A phenylalanine on a helix near the N-terminus stands out in this site, amid a stretch of leucine, valine and methionine side chains edged by polar residues. The target is a ubiquitin-like domain-containing protein from Eumetazoa, and the sequence used may be just one domain of it. All structures here are predicted, and every binding outcome is computed from them, not measured.

Target sequence: MADEDAEDSTEFEGLSHSEAMSIFRKELSKVMQDPLLVGLPSEPTVEEITAQLALEHGLAIMVNVRQQDKMATILPVVVVQDATVLDLKKAIQRHITLKQTREGGATYISWKYVWRTFWLMFEGQKLSDDHKSLKEYGISSRDEVTFAKRLKRK

Starting design, an 80-residue minibinder: MEEEEEEEEYDEEEFEEELEELEEELEEIDEEESRAEYLLKILEKLLEGYAFFARNPNPKSAIRFIKILLKIIKKYEKKE

Co-folded model of the target and the binder:
């Protein structure tokens, strides 16, 4: 006597671990094809998705960080609404590290050296107090922050 | 030299607690959220579940999680 939609339950019975993981990958591939996700990398991390959700809920802001490279690459770095300068520095480090991993780079970065060598700047202001919030510097979502080399010390 | 490998002996009680929390979070995805938010939450839980079962092979529990996930995905498809 056949009942209804027990087929979903029966369909999956007896699967191996490998077969179950294959279903996860199949569903992931299908979800990633949705046009609403076109702005995400092809293999996003949970952190990146959580950040996107926080942006959608108004719990985070996106700070556009301009790198000092020749291309003046802009990094869209996400931080919580009440983020401090230190939080922003940490978010920049995570963003760049992940970007390097995806691009196959293995360049070592001494973040100690970076933060001793450069100021983060907003509209002519040095973000000199790690414990101040970005709001206290007047930084809002989609504002641009840049790097400026500190005075000579070599 | 310190042990740097992941926990190979797994506390079954901790496994069940993590799995239950993950399943609860999956079922709490709110249908009233925007379509983009609903999809992002599905993706988040899909990735978390995949990582969890990659670390904790358990076909029976993985199948249970997959059934819940597919039910949520089916609801998403109906929002179209």
């Amino acid at each position: 006597m056949a009942d209804e939609d027990a087929e979903d339950s029966t369909e999956f019975e007896g699967l191996s671990h490998s077969e179950a993981m294959s279903i996860f990958r199949k569903e992931l591939s299908k979800v990633m094809q949705d046009p609403l996700l076109v702005g995400l990398p092809s293999e996003p991390t949970v952190e990146e998705i959580t950040a996107q959700l926080a942006l959608e809920h108004g719990l985070a802001i996106m700070v556009n960080v301009r790198q000092q490279d020749k291309m003046a690459t802009i990094l869209p770095v996400v931080v919580v609404q009440d983020a401090t300068v230190l939080d922003l520095k940490k978010a920049i480090q995570r963003h760049i590290t992940l970007k390097q991993t995806r691009e196959g780079g293995a360049t070592y970065i001494s973040w100690k050296y970076v933060w001793r060598t450069f100021w983060l700047m907003f509209e002519g202001q040095k973000l000199s107090d790690d414990h101040k919030s970005l709001k206290e510097y007047g930084i809002s979502s989609r504002d641009e922050v840049t790097f400026a080399k500190r005075l000579k010390r070599k | 030299m310190e042990e740097e490998e992941e926990e190979e002996e797994y506390d079954e009680e901790e496994f069940e607690e993590e799995l239950e929390e993950l399943e609860e979070e999956l079922e709490e995805i709110d249908e009233e959220e925007s379509r983009a938010e609903y999809l992002l939450k599905i993706l988040e839980k899909l990735l978390e579940g995949y990582a969890f079962f990659a670390r904790n092979p358990n076909p029976k529990s993985a199948i249970r999680f997959i059934k819940i996930l597919l039910k949520i995905i089916k609801k998403y498809e109906k929002k179209e």

The binder presents its third and fourth helices to the target. Helix 3 runs from the target's Leu36 and Leu53 toward its Phe24 and Met21, while helix 4 lies along the target's Phe12, Phe24 and Glu27. Each step edits the current lead, initially the starting design, and is compared with it.

## Step 1: E44N/I63M

If E44N/I63M is made in this binder, predicted binding goes down. Asn44 keeps the glutamate's hydrogen bond to target Thr50. On helix 4, Met63 leaves the target's Phe12 and Leu15, which isoleucine covered, for Ala20 and Ile23. That shift may be the cost, although the edits are not separated. The starting design remains the lead.

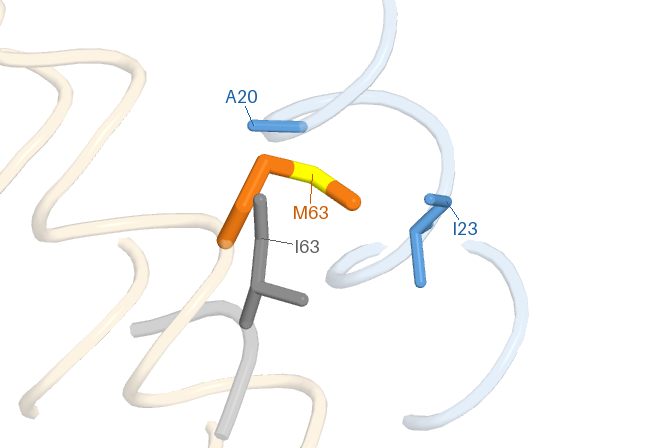
I63M near target Ala20 and Ile23, with the old binder laid onto the new pose, the old side chain gray, the new one orange and target residues blue. These views use one predicted model apiece and draw its polar contacts as dashes; the text follows the consensus of the predictions, so the two can differ.

## Step 2: R35K

R35K on the binder leaves predicted binding level with the current lead. Arg35, on helix 3, rests against target Leu36, whereas lysine only grazes it. The charge is conserved and the weakened contact seems to matter little. The edit is not adopted.

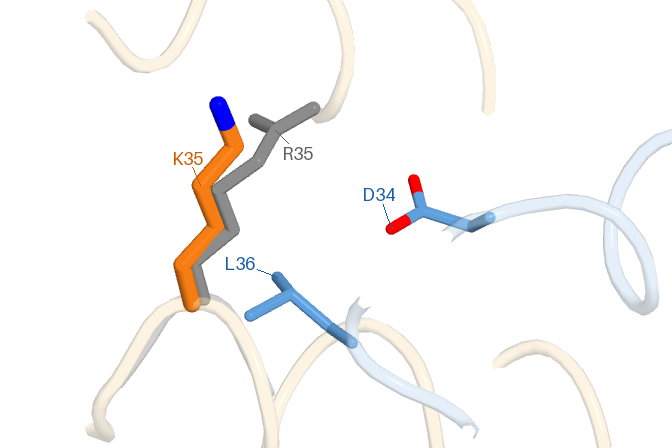
R35K beside target Asp34 and Leu36.

## Step 3: L47K/F53L

Following L47K/F53L, the binder is predicted to bind far more weakly. Leu47 on helix 3 had nestled among target Leu28, Pro44 and Ile49, and Phe53 had met target Phe24. The variant cannot be placed reliably, so its contacts are unknown. A charge in a nonpolar pocket is a plausible cause, as is loss of the aromatic pairing. Both edits are discarded.

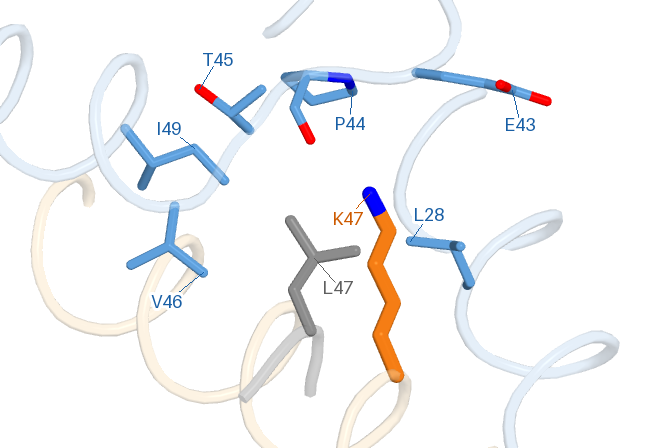
L47K, laid onto the earlier design's pose, with target Leu28, Pro44, Val46 and Ile49.

## Step 4: A36K

The predicted binding verdict for A36K is an improvement. Ala36 on helix 3 hardly reaches the target's Leu36. Lysine lies against that leucine and forms a salt bridge with target Glu56. Its hydrocarbon stem and charged tip appear well suited to a rim where nonpolar and acidic residues adjoin. This variant becomes the lead.

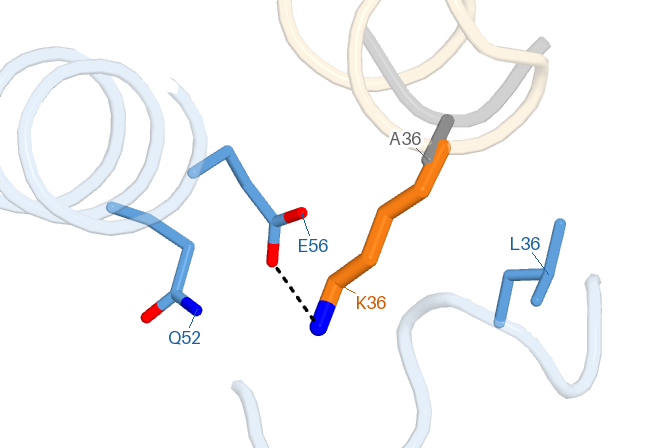
A36K with target Leu36, Gln52 and Glu56.

## Step 5: L40G/Y50E

Predicted binding under L40G/Y50E is severely impaired. Leu40 had sat among target Leu37, Ile49, Gln52 and Leu53, while Tyr50 had covered target Met21 and Phe24 and hydrogen-bonded to Arg25. No dependable complex emerges for the variant. Glycine removes a side chain and tends to loosen helices, and glutamate cannot replace a ring's flat surface, so either could be responsible. Neither is kept.

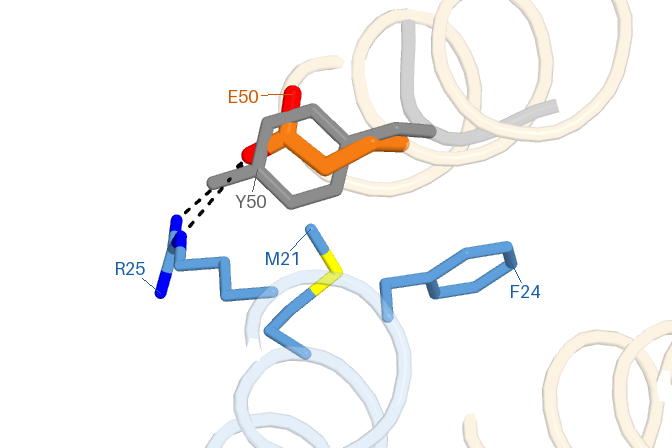
Y50E with target Met21, Phe24 and Arg25.

## Step 6: I66W

For I66W, predicted binding is lower. Ile66 on helix 4 contacts target Ile23 and Phe24. Tryptophan retains these and extends to Phe12 and Glu27, while binder Pro59 loses target Ser16. The wider reach does not pay, perhaps because the bulky ring disturbs how the helix sits. Isoleucine stays.

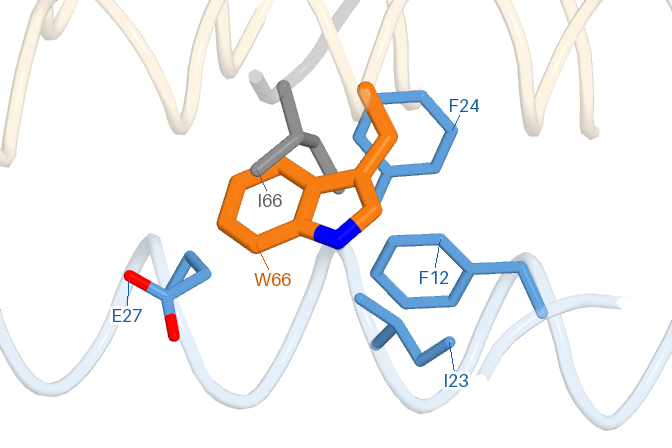
I66W among target Phe12, Ile23, Phe24 and Glu27.

## Step 7: L40F/A54F

With L40F/A54F in the binder, predicted binding goes down. Phe40 keeps the leucine's partners and adds the target's Leu40 and Glu56, but binder Lys41 loses target Leu53. Phe54, like the alanine before it, only skims target His17 and Met21. Crowding at position 40 or an exposed ring at 54 might explain the decline. The lead is unchanged.

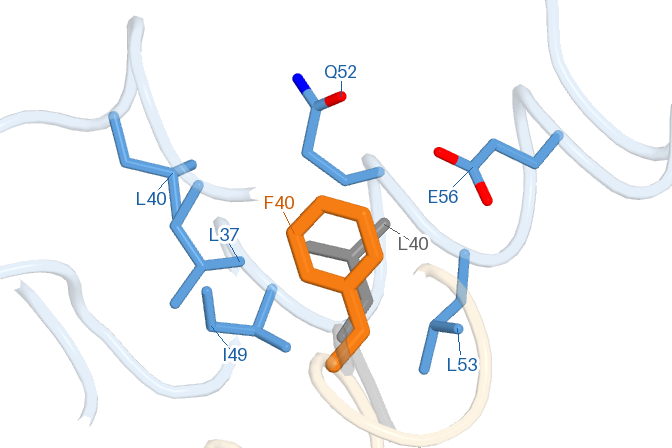
L40F with target Leu37, Leu40, Ile49, Gln52, Leu53 and Glu56.

## Step 8: L40V/P59Q

L40V/P59Q puts predicted binding far below the current lead, and the complex is too uncertain to read. Valine is shorter than leucine and less favorable in a helix, so it may underfill the pocket by target Leu37 and Ile49. Glutamine replaces the proline that met target Ser16 and His17 at the start of helix 4. The effects cannot be separated, and both edits are dropped.

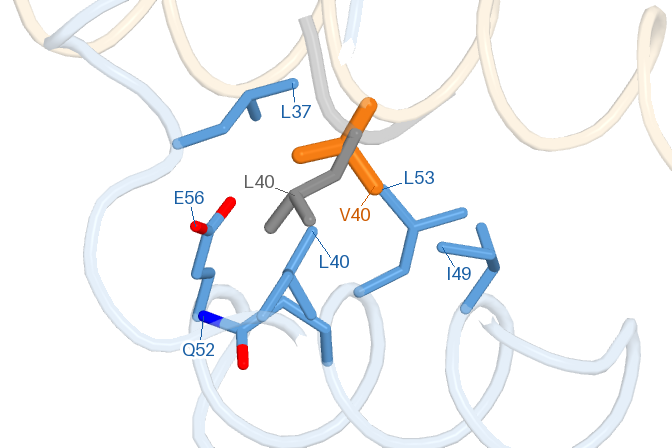
L40V with target Leu37, Leu40, Ile49, Gln52, Leu53 and Glu56.

## Step 9: E37A/A54N

Following E37A/A54N, the binder is predicted to bind more strongly. Ala37 gives up the glutamate's hydrogen bond to target His57, but the binder's loop residue Glu33 takes over that role. Asn54 stays at the fringe of target His17 and Met21, and neighboring Phe53 gains contact with that methionine. Removing an acid near target Glu56 may ease repulsion, though neither edit is tested alone. Both pass into the new lead.

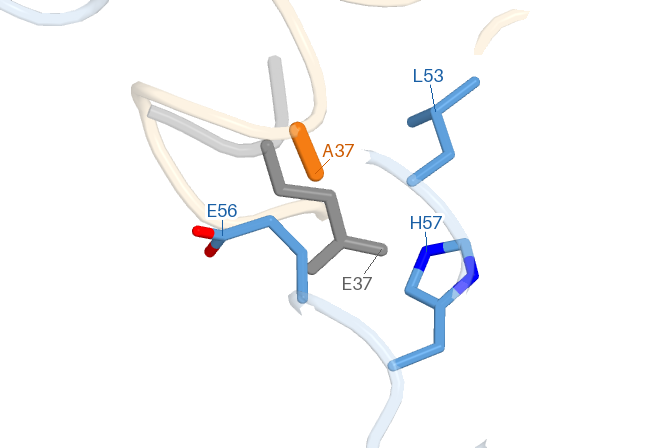
E37A near target Leu53, Glu56 and His57.

## Step 10: P57L/P59T

For P57L/P59T, the computed verdict is steady binding. Leu57, in the loop before helix 4, meets target His17 as proline did. Thr59 gains a hydrogen bond to that histidine but loses Ser16, and binder Leu46 and Ile63 lose target Phe24 and Leu15, respectively. Gains and losses may cancel, and neither proline appears essential. The lead stands.

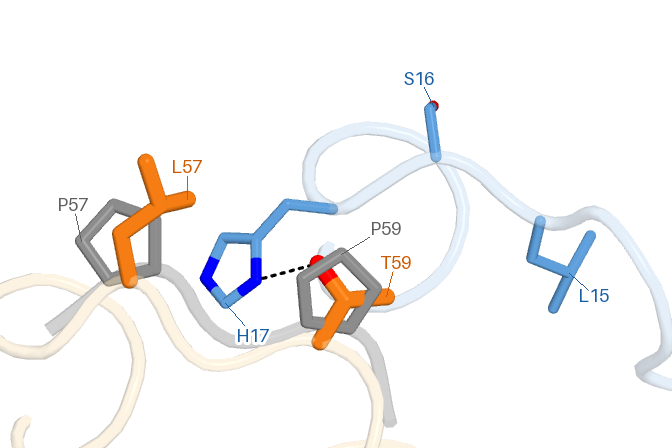
P57L/P59T beside target Leu15, Ser16 and His17.

## Step 11: L46H

Predicted binding under L46H is greatly impaired. Leu46, midway along helix 3, touches target Phe24, Glu27, Leu28 and Val31. Histidine keeps only Glu27 and Leu28, and binder Leu39 and Leu47 also lose nonpolar contacts. A polar ring probably fits poorly in this hydrophobic center, where burial costs it its hydrogen bonds to water. Leucine is retained.

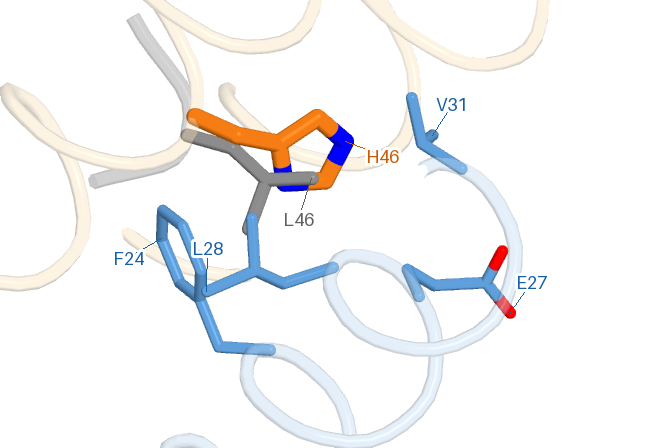
L46H with target Phe24, Glu27, Leu28 and Val31.

## Step 12: A62R/I73G

For A62R/I73G, expected binding is lower. Arg62 reaches further than alanine, contacting target Ala20 and hydrogen-bonding to the backbone of Leu15. Gly73 largely gives up the isoleucine's contact with target Glu27, and binder Glu33 lets go of target His57. A glycine weakening helix 4 could outweigh the new polar contacts, but arginine may also contribute. The pair is set aside.

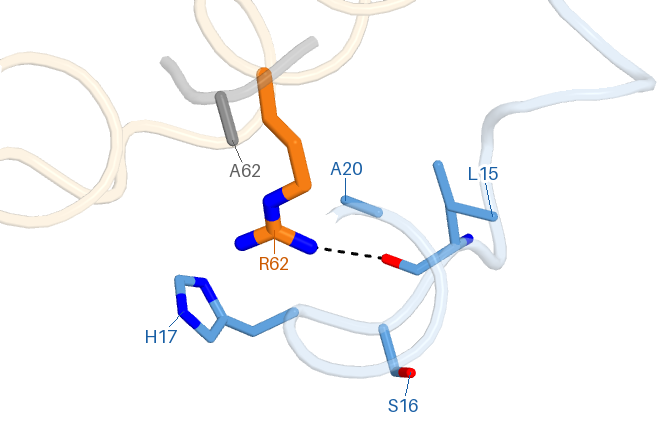
A62R with target Leu15, Ser16, His17 and Ala20.

## Step 13: A37I/L46A

If A37I/L46A is made, predicted binding goes down. Ile37 leans on target Glu56 and His57, and the bond from binder Glu33 to His57 disappears. Ala46 reaches only Leu28, leaving target Phe24, Glu27 and Val31. Together with step 11, this suggests that position 46 needs nonpolar bulk, although Ile37 may share the blame. Neither edit is carried forward.

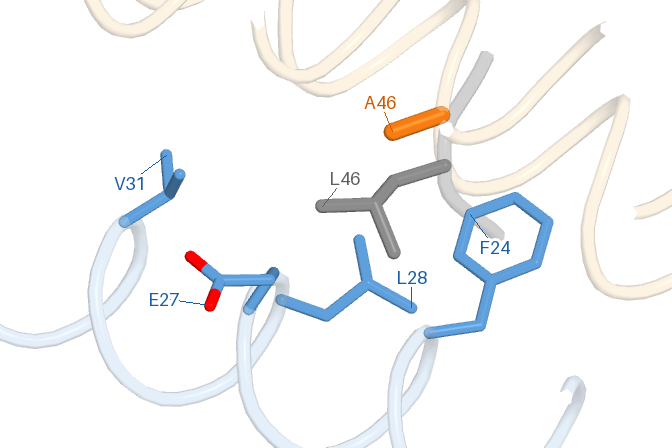
L46A with target Phe24, Glu27, Leu28 and Val31.

## Step 14: Y76W

Y76W leaves predicted binding flat against the current lead. Late in helix 4, Tyr76 hydrogen-bonds to target Asp34, whereas tryptophan simply rests against it. This edge position seems to accept either interaction. Tyrosine stays.

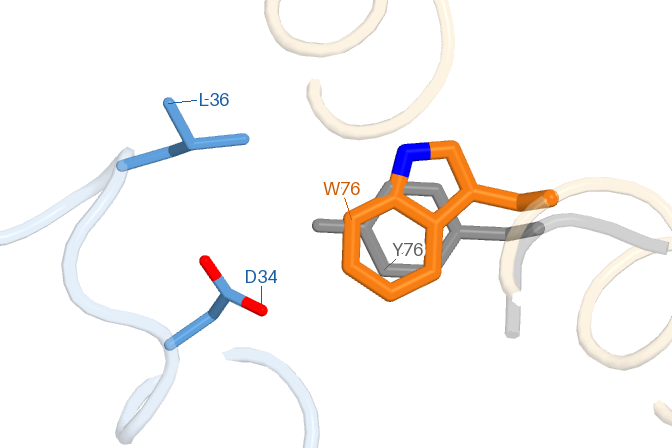
Y76W beside target Asp34 and Leu36.

## Step 15: L69F

Following L69F, the binder is predicted to bind about as strongly as before. Leu69 on helix 4 touches target Phe24, while phenylalanine meets Glu27 and Val31 instead. Binder Leu46 and Leu39 lose those same residues, so the ring appears to redistribute contact more than add to it. The lead does not change.

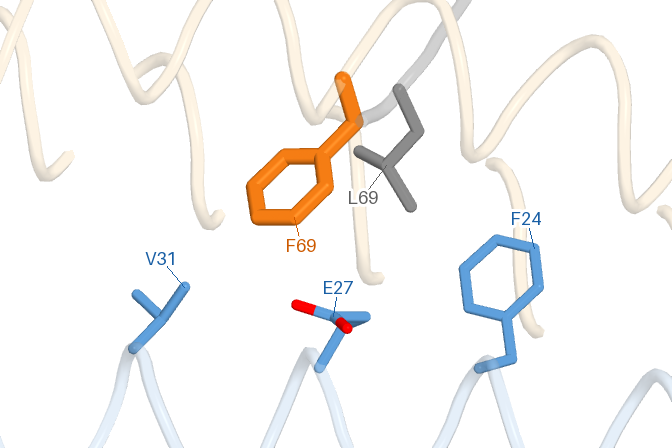
L69F with target Phe24, Glu27 and Val31.

## Step 16: L40K/L43I

The predicted verdict for L40K/L43I is much worse binding. Lys40 hydrogen-bonds to target Gln52 and forms a salt bridge with Glu56, but abandons Leu37 and Ile49, and binder Lys36 loses its close contact with Glu56. Ile43 keeps the leucine's partners, target Val31, Met32 and Ile49, and adds Leu28 and Leu37. The new polar bonds probably cannot repay a vacated hydrophobic pocket. The variant is rejected.

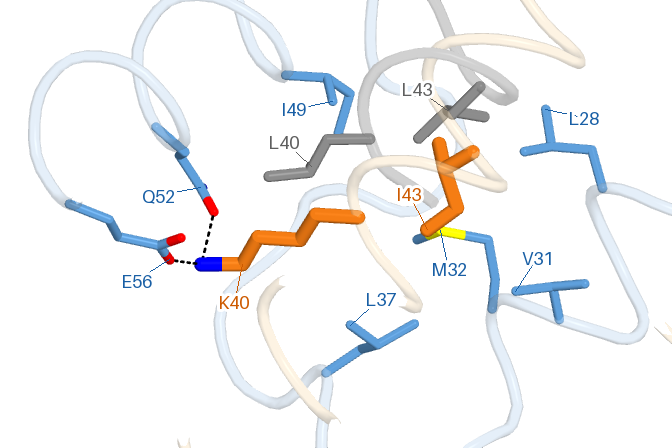
L40K/L43I with target Leu28, Val31, Met32, Leu37, Ile49, Gln52 and Glu56.

## Step 17: L43I/L69M

Predicted binding under L43I/L69M is improved. Ile43 contacts target Val31, Met32 and Ile49, as leucine did. Met69 keeps target Phe24 and extends to Glu27 and Leu28, and binder Ile73 gains target Val31. Flexible methionine may follow this surface better, though the credit belongs to the pair. Since Ile43 is accommodated here, Lys40 looks the likelier culprit in step 16. This design becomes the lead.

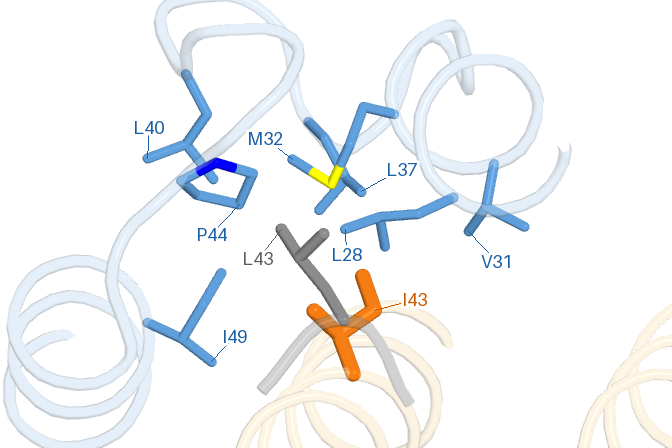
L43I with target Leu28, Val31, Met32, Leu37 and Ile49.

## Step 18: E33D/I66L

For E33D/I66L, predicted binding is steady. Asp33 preserves the loop's hydrogen bond to target His57. Leu66 holds target Phe12 and Phe24 while exchanging Ala20 for Ile23. Both edits conserve side-chain chemistry, and leucine appears to fit where the larger tryptophan was unfavorable. The current lead is kept.

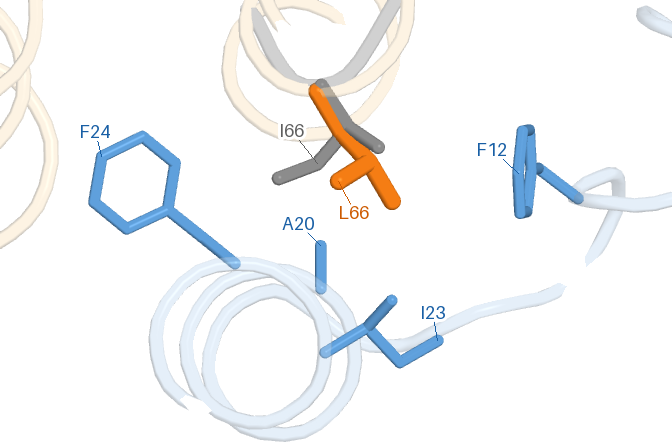
I66L with target Phe12, Ala20, Ile23 and Phe24.

## Step 19: K41D/M69L

With K41D/M69L in the binder, predicted binding drops sharply. Asp41 still touches target Leu53, as lysine did, but brings negative charge toward the region around target Glu56. Leu69 makes no persistent target contact, giving up methionine's hold on Phe24, Glu27 and Leu28. Earlier leads carried Leu69, so the reversion alone may not explain so large a fall. Both edits are discarded.

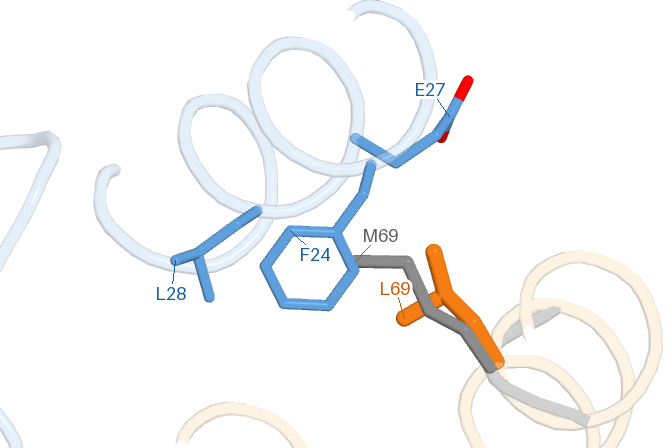
M69L with target Phe24, Glu27 and Leu28.

## What the predictions favor

The best design is the lead from step 17, carrying A36K/E37A/L43I/A54N/L69M. It is predicted to bind far better than the starting design, with a confidently modelled interface.

Final sequence: MEEEEEEEEYDEEEFEEELEELEEELEEIDEEESRKAYLLKIIEKLLEGYAFFNRNPNPKSAIRFIKIMLKIIKKYEKKE

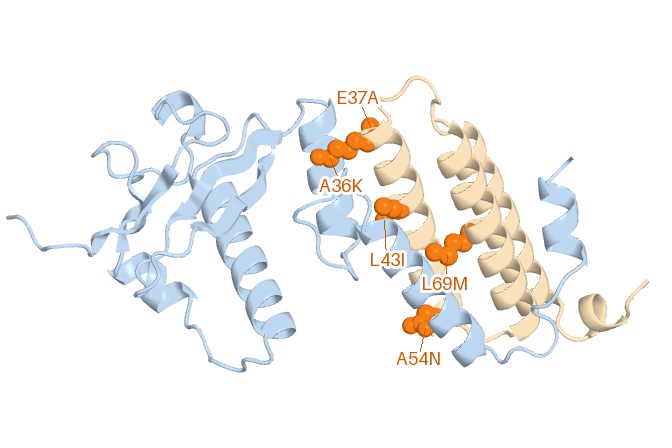
The final complex, with the target pale blue, the binder pale orange and side chains that differ from the start as orange spheres.

The predictions favor a continuous nonpolar face of medium-sized side chains. On binder helix 3, this means leucine at 40 against target Leu37, Ile49 and Leu53, isoleucine or leucine at 43 against Val31 and Met32, and leucine at 46 beside Phe24. Leu47, Tyr50 and Phe53 of the binder extend that face, although they were changed only in pairs. On helix 4, isoleucine or leucine suits position 66 between target Phe12 and Phe24, and the best design places methionine at 69 across Phe24, Glu27 and Leu28.

At the rim, the models favor lysine at binder position 36 to pair with target Glu56, and are consistent with a small residue at 37 and an acid at 33 facing target His57. Binder positions 35, 57, 59 and 76 tolerate some change.

The edits to avoid are those that put polar or charged groups at binder positions 40, 46 or 47, shrink 40 or 46, or force a large ring into 40 or 66. Glycine in the contact helices and aspartate at 41 are also suspect. Most of these warnings rest on paired edits, but throughout, extra contacts alone do not ensure better predicted binding.